# Designing a nanobody against a Streptomyces glyoxalase-family protein

Target, glyoxalase/bleomycin resistance protein/dioxygenase from Streptomyces: MARMETNRADDIGGGCGADEEVIPVLRVADAAVAVAWYARLGFVQQWEHRFEPGLPVFTEVARGRVRLFLSEHMGDARPDTLVHLRVTDLDAVAAEFGAEPEEQPWGRETELRDPDGNRLRVGSVDG

Starting nanobody, numbered sequentially along the chain: DVQLVESGGGLVQAGGSLRLSCAASGFTFSDYAMYWGRQAPGKGREWVSGINDDGSDIAYASSVKGRFTISRDNAKNTLYLQMNNLKPEDTALYYCVKATYIGYGRDTPPRYNYYWGQGTQVTVSS

Backbone model:
């Protein structure tokens, strides 16, 4: 296929394999509380699954192409996971959380903690 | 085959204590998170407490937090629930539960099989 000859160099510019993705799973105690918190970061709940009433919830939240799974299941993820997130609107995110992004050698970023202690290091897509 | 056998239930007065045990067999117990669930008369099943494979992550329903303590002994393939300061509303059939992840599709939610024991009855009189 002619497209394969260009993928090695061109993927750096933000292009990637259209079907390949990494979806972090984050341990949360209460999916509804977590979904509300991630909504402040611009994520929108896509679906949730509860096998029976009273059993643990598993849910997806998404922001553009960025997908996260939030799991109340104890056998999925461990608590206190760190994720880097690059966004197009770092200043709007910082304002929402009352944070002041710090200047780093790799660009401006701020670290946010969700209600369960998971950490998001939020920086800008442009560095 | 997965087998979960609960014991330690009984009749107790309000304010009392019980310790439930769950003997597990048919799987590598130390590889899996385990849970306690319960079903009160005339009500649906509800989640009570969970513990991950090595005990480093533990959670409780708000109704039992501070009164119940989940633990496990992986060498004995046994899950425990220490129940203190019992109340009449704790009256229920208590189940040991194993949740096993069985799949995820691109456009489908993750799926779990839930294995429930036969249950042990806890009755709290006022």
């Amino acid at each position: 296929m002619a497209r394969m000859e260009t993928n090695r160099a061109d993927d750096i510019g933000g292009g990637c394999g259209a079907d390949e993705e990494v979806i972090p799973v984050l341990r949360v105690a209460d999916a509804a509380v977590a979904v509300a918190w991630y909504a402040r970061l611009g994520f929108v709940q896509q679906w949730e699954h509860r096998f029976e009433p009273g059993l643990p919830v598993f849910t997806e939240v998404a922001r553009g192409r960025v997908r996260l799974f939030l799991s109340e299941h104890m056998g999925d993820a461990r608590p206190d996971t760190l994720v880097h997130l690059r966004v197009t609107d770092l200043d709007a995110v910082a304002a929402e959380f009352g944070a002041e992004p710090e200047e780093q050698p790799w660009g401006r970023e701020t670290e946010l903690r969700d209600p369960d202690g998971n950490r998001l290091r939020v920086g800008s897509v442009d560095g | 085959d997965v087998q979960l056998v609960e014991s330690g239930g009984g009749l107790v007065q309000a304010g009392g204590s019980l310790r439930l045990s769950c003997a597990a067999s048919g799987f590598t117990f130390s590889d899996y998170a385990m849970y306690w669930g319960r079903q009160a008369p005339g009500k649906g099943r509800e989640w009570v407490s969970g513990i991950n494979d090595d005990g480093s992550d533990i959670a409780y329903a708000s109704s039992v937090k501070g009164r119940f303590t989940i633990s496990r002994d992986n060498a004995k393939n046994t899950l425990y629930l220490q129940m203190n300061n019992l109340k009449p509303e704790d009256t229920a059939l208590y189940y040991c539960v194993k949740a096993t992840y069985i799949g995820y599709g691109r456009d489908t939610p993750p799926r779990y099989n839930y294995y429930w024991g036969q249950g042990t009855q806890v009755t709290v009189s006022s």

All structures and binding outcomes here are computed predictions, not measurements.

## Trial 1: p.Ala59Asp + p.Tyr112His

In the binder, CDR2 Ala59 rests against target Met74, while CDR3 Tyr112 contacts target His73 and hydrogen-bonds to Asp76. The mutations are predicted to improve binding, and this design becomes the parent sequence.

Asp59 keeps the Met74 contact and adds a salt bridge to target Arg27. His112 preserves the tyrosine's interactions and also reaches target Phe58. Charge pairing and a better-fitting ring may both help, but their contributions cannot be separated.

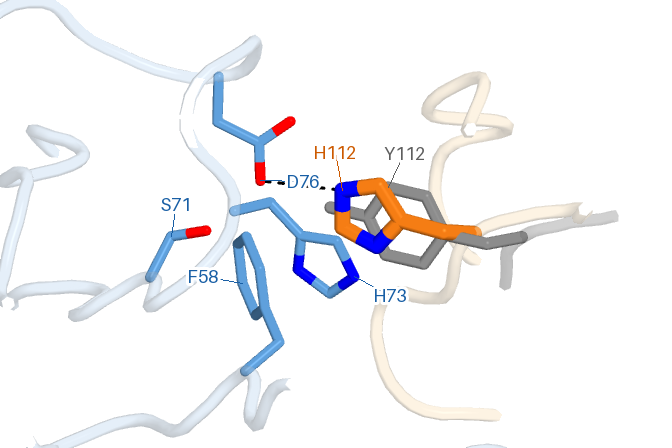
p.Tyr112His beside target Phe58, Ser71, His73 and Asp76, with the old side chain gray, the new one orange and target residues blue. In every panel, a dashed line is a polar contact in that particular model; a bond that most other predictions lack is treated as absent in the text.

## Trial 2: p.Tyr104Lys + p.Arg111Gln

Binder Tyr104 lies against target Phe69, and binder Arg111 against target His49. Predicted binding is essentially unchanged, so the parent sequence stays.

Gln111 still meets His49, whereas Lys104 finds no lasting partner. Apparently neither the aromatic contact at 104 nor the positive charge at 111 is essential, although opposing effects could cancel.

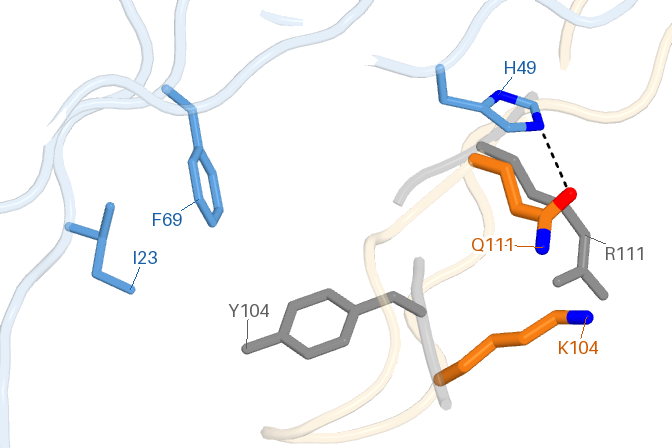
p.Tyr104Lys + p.Arg111Gln with target Ile23, His49 and Phe69.

## Trial 3: p.Ile58Glu + p.Tyr101Asp

Binder Ile58 only grazes target Met74, and Tyr101 in CDR3 leans on target Phe58. This pair is predicted to weaken binding greatly and is discarded.

Glu58 remains peripheral, while Asp101 loses the Phe58 contact. A likely cost is placing a carboxylate near that hydrophobic ring and the target's acidic Asp76, though Glu58 may contribute.

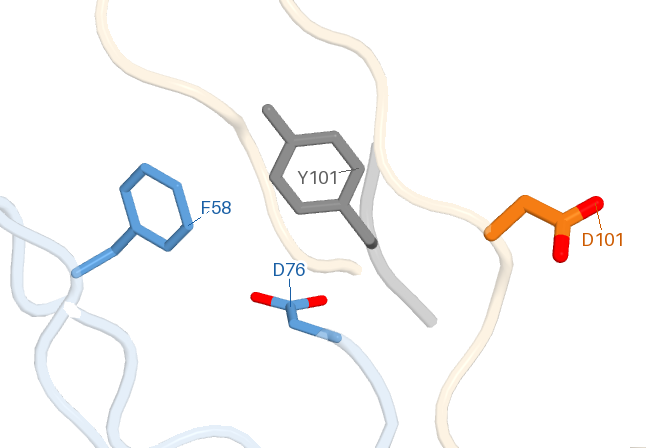
p.Tyr101Asp with target Phe58 and Asp76.

## Trial 4: p.Asp53His + p.Asp57Ser

Two CDR2 aspartates form salt bridges, Asp53 with target Arg78 and Asp57 with target Arg27. Asp57 also touches target Pro79. By the model, the variant is less likely to bind, and the parent sequence is retained.

Both bridges disappear, and binder Ala33 and Asn52 lose contact with target Met74. The acids probably complement the arginines and help hold CDR2 against the methionine.

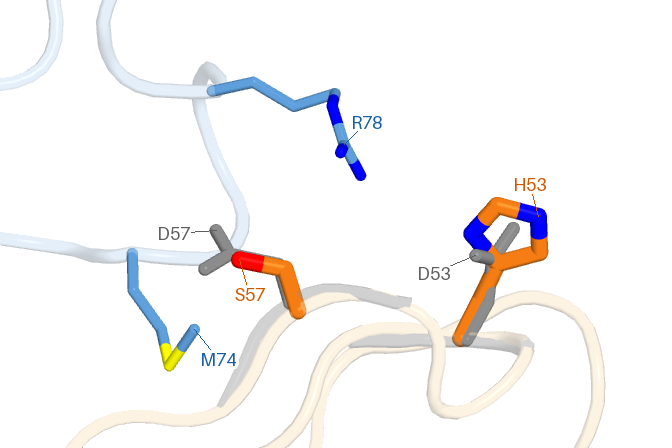
p.Asp53His + p.Asp57Ser near target Met74 and Arg78, with the old binder superimposed on the new pose.

## Trial 5: p.Ala99Ile + p.Thr108Asn

Within CDR3, Ala99 scarcely reaches target His73, and Thr108 has no consistent target contact. The mutations are predicted to boost binding, and both enter the parent sequence.

Ile99 now sits against His73, and binder Asp57 regains a contact with target Met74. Asn108 remains unengaged. The larger hydrophobic side chain at 99 plausibly fills space that alanine leaves empty, although it is not tested alone.

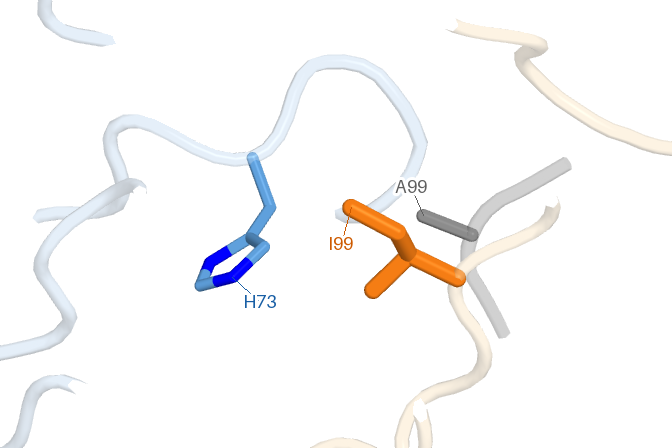
p.Ala99Ile with target His73.

## Trial 6: p.Ile99Val + p.His112Tyr

Binder Ile99 and His112 both contact target His73, and His112 also engages target Phe58 and Asp76. Together the mutations are predicted to diminish binding, and neither is kept.

The shorter Val99 hardly reaches His73. Tyr112 retains His73 and the hydrogen bond to Asp76, but touches target Phe51 instead of Phe58. A looser fit around His73 and Phe58 would explain this result and agrees with trials 1 and 5.

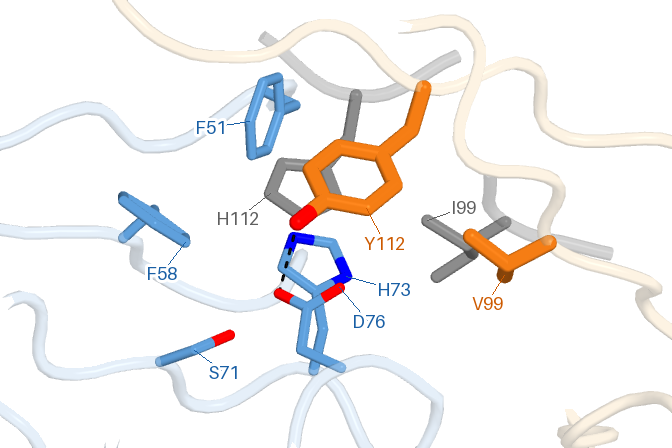
p.Ile99Val + p.His112Tyr with target Phe51, Phe58, Ser71, His73 and Asp76.

## Trial 7: p.Tyr101Pro + p.Ile102Val

Binder Tyr101 contacts target Phe58, while neighboring Ile102 has no stable partner. The pair is predicted to strengthen binding and is carried into the parent sequence.

Pro101 only brushes target Gly75 and Asp76. Val102 takes over the Phe58 contact, lies against Asp76 and forms a backbone hydrogen bond with it. Proline restricts backbone rotation, so it may shape CDR3 to present the next residue to the target.

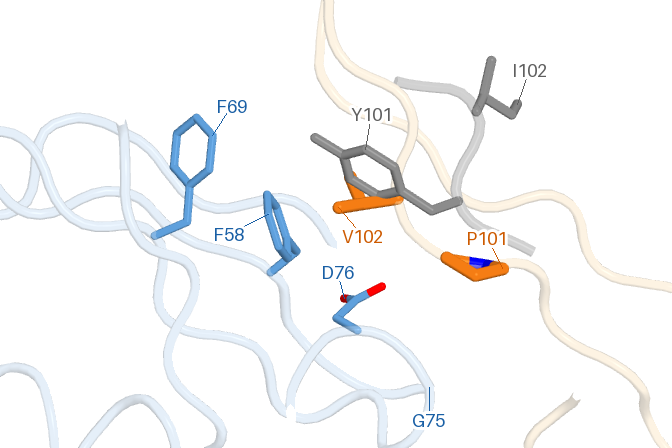
p.Tyr101Pro + p.Ile102Val with target Phe58, Phe69, Gly75 and Asp76.

## Trial 8: p.Asn52Tyr + p.Thr100Tyr

Binder Asn52 sits against target Met74, and binder Thr100 skims target Asp76. The two tyrosines are predicted to impair binding severely and are dropped.

Tyr100 makes no lasting contact. Tyr52 touches target Met74, Ala77 and Arg78 and hydrogen-bonds to the backbone of the first two. However, binder Tyr35 loses its hydrogen bond to target Gly75, and binder Asp57 its bridge to Arg27. The added bulk seems to disrupt interactions worth more than those it creates.

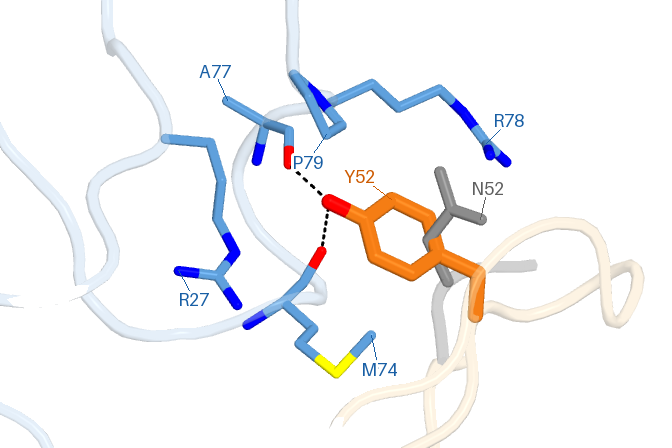
p.Asn52Tyr with target Arg27, Met74, Ala77, Arg78 and Pro79.

## Trial 9: p.Asp54Tyr + p.Pro101His

Binder Asp54 forms a salt bridge with target Arg78, and Pro101 lightly touches target Gly75 and Asp76. The model rates this variant less likely to bind, so the parent sequence stands.

Tyr54 rests on Arg78 without pairing charges. His101 reaches target Phe58, but binder Val102 loses its hold on both Phe58 and Asp76. This fits a shaping role for proline, although the lost bridge could also matter.

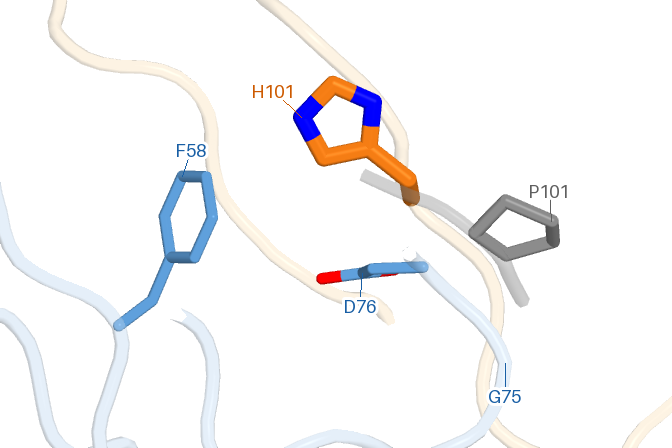
p.Pro101His with target Phe58, Gly75 and Asp76.

## Trial 10: p.Val102Ile + p.Tyr114Leu

Binder Val102 engages target Phe58 and Asp76. Tyr114, late in CDR3, contacts target Phe51 and Leu55 and hydrogen-bonds to His73. These mutations are predicted to diminish binding sharply and are not adopted.

Ile102 disengages. Leu114 touches target Glu52 and Leu55 but loses Phe51, and its side chain cannot hydrogen-bond. Both sites probably contribute, suggesting that hydrophobicity alone is insufficient at either.

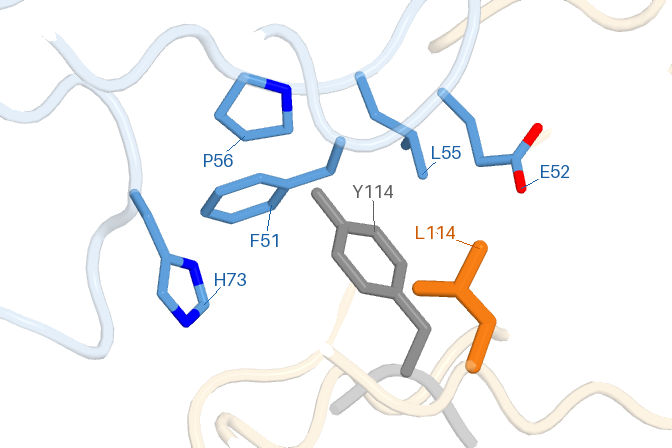
p.Tyr114Leu with target Phe51, Glu52, Leu55, Pro56 and His73.

## Trial 11: p.Tyr35Ala + p.Tyr114Gln

Tyr35 in CDR1 lies against target Met74 and hydrogen-bonds to the backbone of Met74 and Gly75. Binder Tyr114 spans target Phe51, Leu55 and His73. The resulting design is far less likely to bind, by the model, and is set aside.

Ala35 no longer engages the target, and Gln114 merely grazes Leu55 and His73. Each tyrosine offers a broad ring together with a hydroxyl, a combination these replacements apparently cannot match.

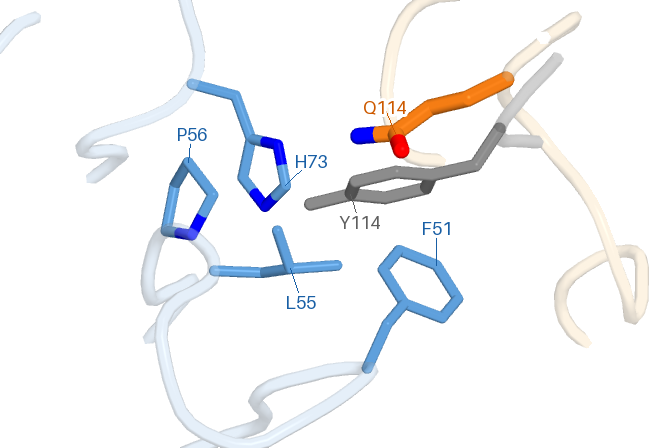
p.Tyr114Gln with target Phe51, Leu55, Pro56 and His73.

## Trial 12: p.Asp59Trp + p.Tyr114Met

Binder Asp59 pairs with target Arg27 and touches Met74, while Tyr114 meets target Phe51, Leu55 and His73. The change is predicted to weaken binding substantially, leaving the parent sequence in place.

Trp59 keeps only Met74, and Met114 only Phe51. The backbone hydrogen bond between binder Trp47 and target Gly54 also disappears. Nonpolar contact seems a poor substitute for the lost polar interactions.

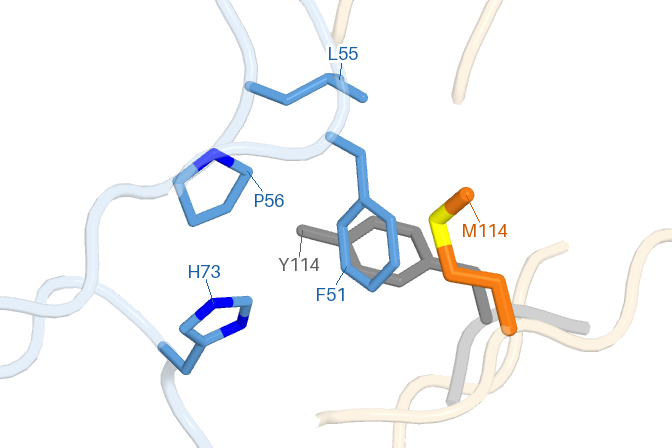
p.Tyr114Met with target Phe51, Leu55, Pro56 and His73.

## Trial 13: p.Ile51Trp + p.Asp54Thr

Binder Ile51 has marginal contact with target Met74, and Asp54 bridges to target Arg78. The variant is about as likely to bind as before, by the model, and is not carried forward.

Trp51 stays marginal. Thr54 gives up the salt bridge, and binder Ser56 loses its hydrogen bond to Arg78. Asp54 thus appears dispensable, perhaps because binder Asp53 still pairs with that arginine. This points toward position 101 as the likelier source of the loss in trial 9.

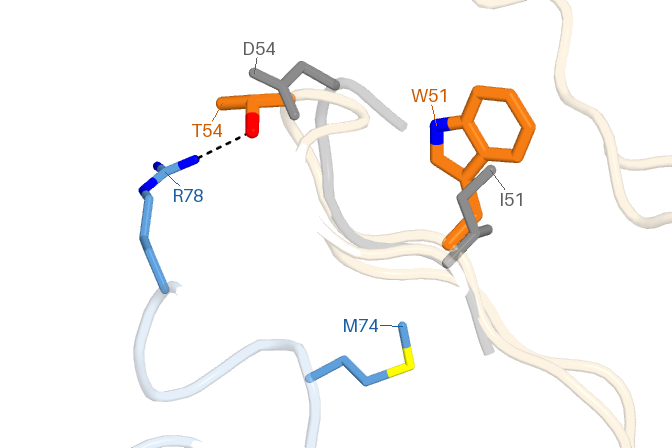
p.Ile51Trp + p.Asp54Thr with target Met74 and Arg78.

## Trial 14: p.Gly50Tyr + p.Pro101Val

Binder Gly50 just reaches target Met74, and Pro101 skims target Gly75 and Asp76. The pair is predicted to impair binding greatly and is rejected.

Tyr50 presses against Met74 and Gly75, Val101 has no settled contact, and the nanobody shifts on the target. Hydrogen bonds from binder Tyr35 to target Gly75 and from binder Trp47 to target Gly54 are lost. There is probably too little room for a ring at 50, and removing proline may add to the cost.

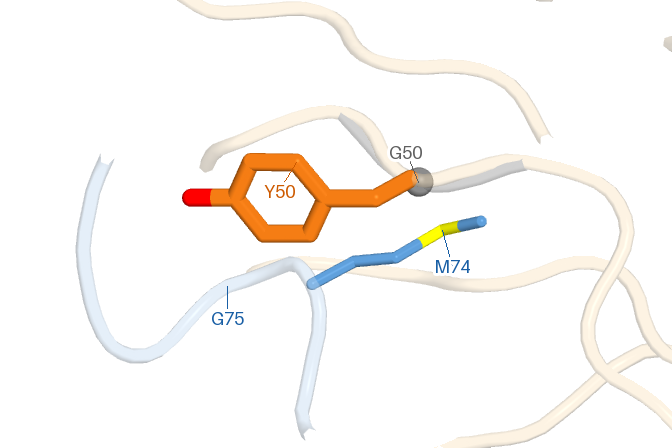
p.Gly50Tyr near target Met74 and Gly75, with the old binder superimposed on the new pose.

## Trial 15: p.Pro101Glu + p.Val102Ile

Binder Pro101 borders target Gly75 and Asp76, while Val102 contacts target Phe58 and Asp76. These mutations are predicted to diminish binding, so the parent sequence is unchanged.

Glu101 brings a negative charge close to Asp76, and Ile102 again lacks a stable partner. Repulsion is a reasonable explanation, consistent with aspartate at 101 in trial 3, but it cannot be separated from the loss of valine's contacts.

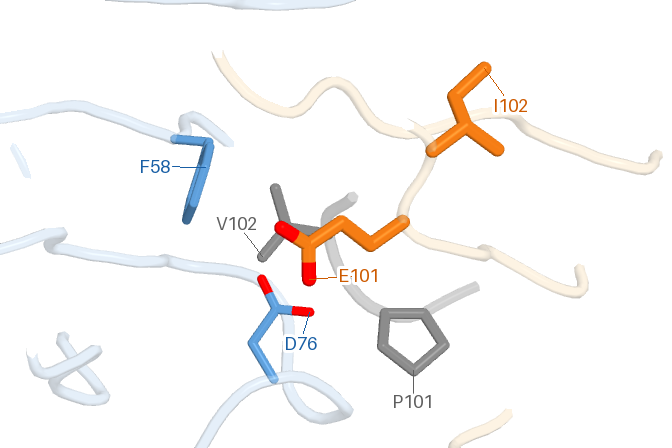
p.Pro101Glu + p.Val102Ile near target Phe58 and Asp76, with the old binder superimposed on the new pose.

## Trial 16: p.Tyr35Ala + p.Asn52Tyr

Binder Tyr35 and Asn52 both touch target Met74, and Tyr35 hydrogen-bonds to the target backbone there and at Gly75. The model finds this design much less likely to bind, and it is discarded.

Ala35 loses these interactions. Tyr52 spreads across target Met74, Gly75, Ala77 and Arg78, hydrogen-bonding to Arg27 and the Ala77 backbone, while binder Ile99 leaves target His73. The new contacts evidently fail to compensate for the disturbed ones.

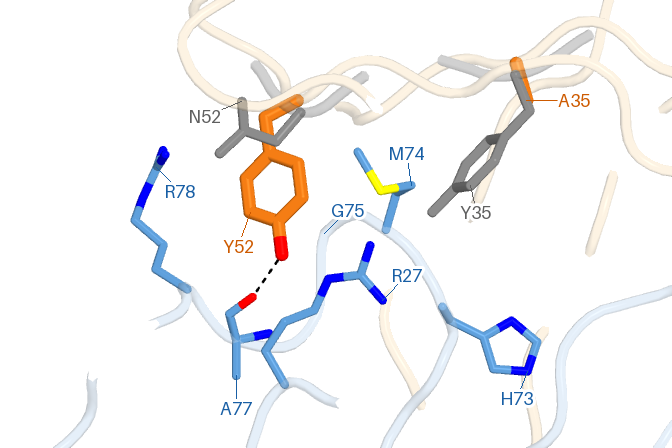
p.Tyr35Ala + p.Asn52Tyr with target Arg27, His73, Met74, Gly75, Ala77 and Arg78.

## Trial 17: p.Gly50Asn + p.Ile99Leu

Binder Gly50 lies at the edge of target Met74, and Ile99 rests on target His73. The mutations are predicted to weaken binding markedly, and neither is retained.

Asn50 contacts Met74 and Leu99 keeps His73. However, binder Tyr35 loses its packing against Met74 and its hydrogen bond to Gly75, and binder Asp57 loses its bridge to target Arg27. As in trial 14, a side chain at 50 may crowd its neighbors, though leucine's different branching could also contribute.

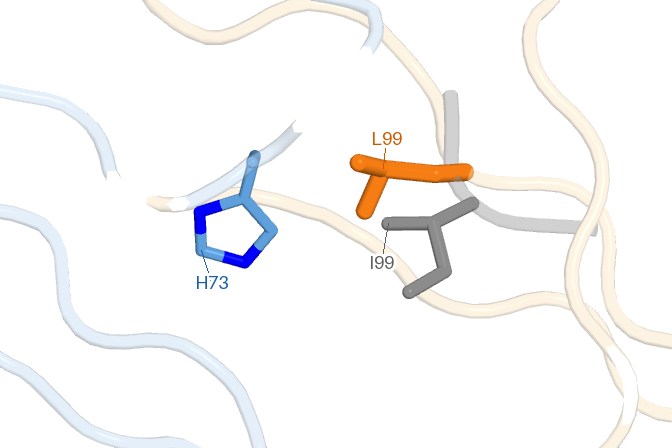
p.Ile99Leu with target His73.

## The resulting design

The best design comes from trial 7 and carries p.Ala59Asp + p.Ala99Ile + p.Tyr101Pro + p.Ile102Val + p.Thr108Asn + p.Tyr112His. By the model, it is far more likely to bind than the starting nanobody, and its interface is predicted with confidence.

Final sequence: DVQLVESGGGLVQAGGSLRLSCAASGFTFSDYAMYWGRQAPGKGREWVSGINDDGSDIDYASSVKGRFTISRDNAKNTLYLQMNNLKPEDTALYYCVKITPVGYGRDNPPRHNYYWGQGTQVTVSS

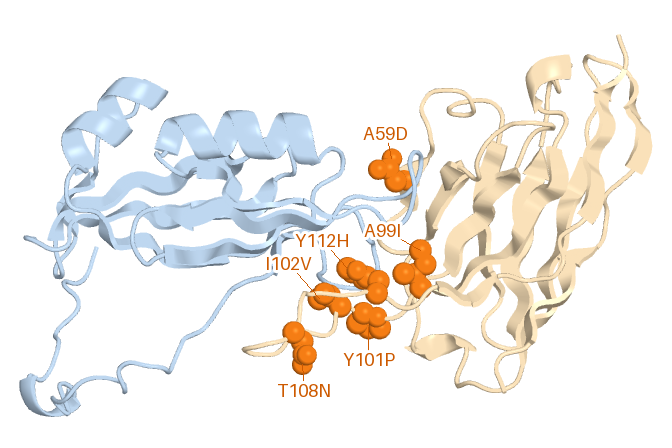
The final complex, with the target pale blue, the binder pale orange and side chains that differ from the start as orange spheres.

## What this target wants from a binder

The predictions favor a close fit around the target loop from His73 to Arg78. Because mutations come in pairs, individual preferences remain inferences. On the binder, they point to tyrosine at 35 for target Met74 and the adjacent backbone, isoleucine at 99 for target His73, and histidine at 112 for target Phe58, His73 and Asp76. Proline at 101 with valine at 102 appears to bring CDR3 onto Phe58 and Asp76.

Around this core, the predictions favor binder aspartates at 53, 57 and 59 facing target Arg78 and Arg27. They also favor tyrosine at 114, which covers target Phe51 and Leu55 while hydrogen-bonding to His73. Binder positions 51, 54, 104 and 111 seem more tolerant.

The changes to avoid in the binder, by the model, are enlarging Gly50, putting a bulky ring at 52, placing an acid at 101, and replacing Tyr35 or Tyr114. New contacts are unlikely to help when they displace the hydrogen bonds and salt bridges that already position the nanobody.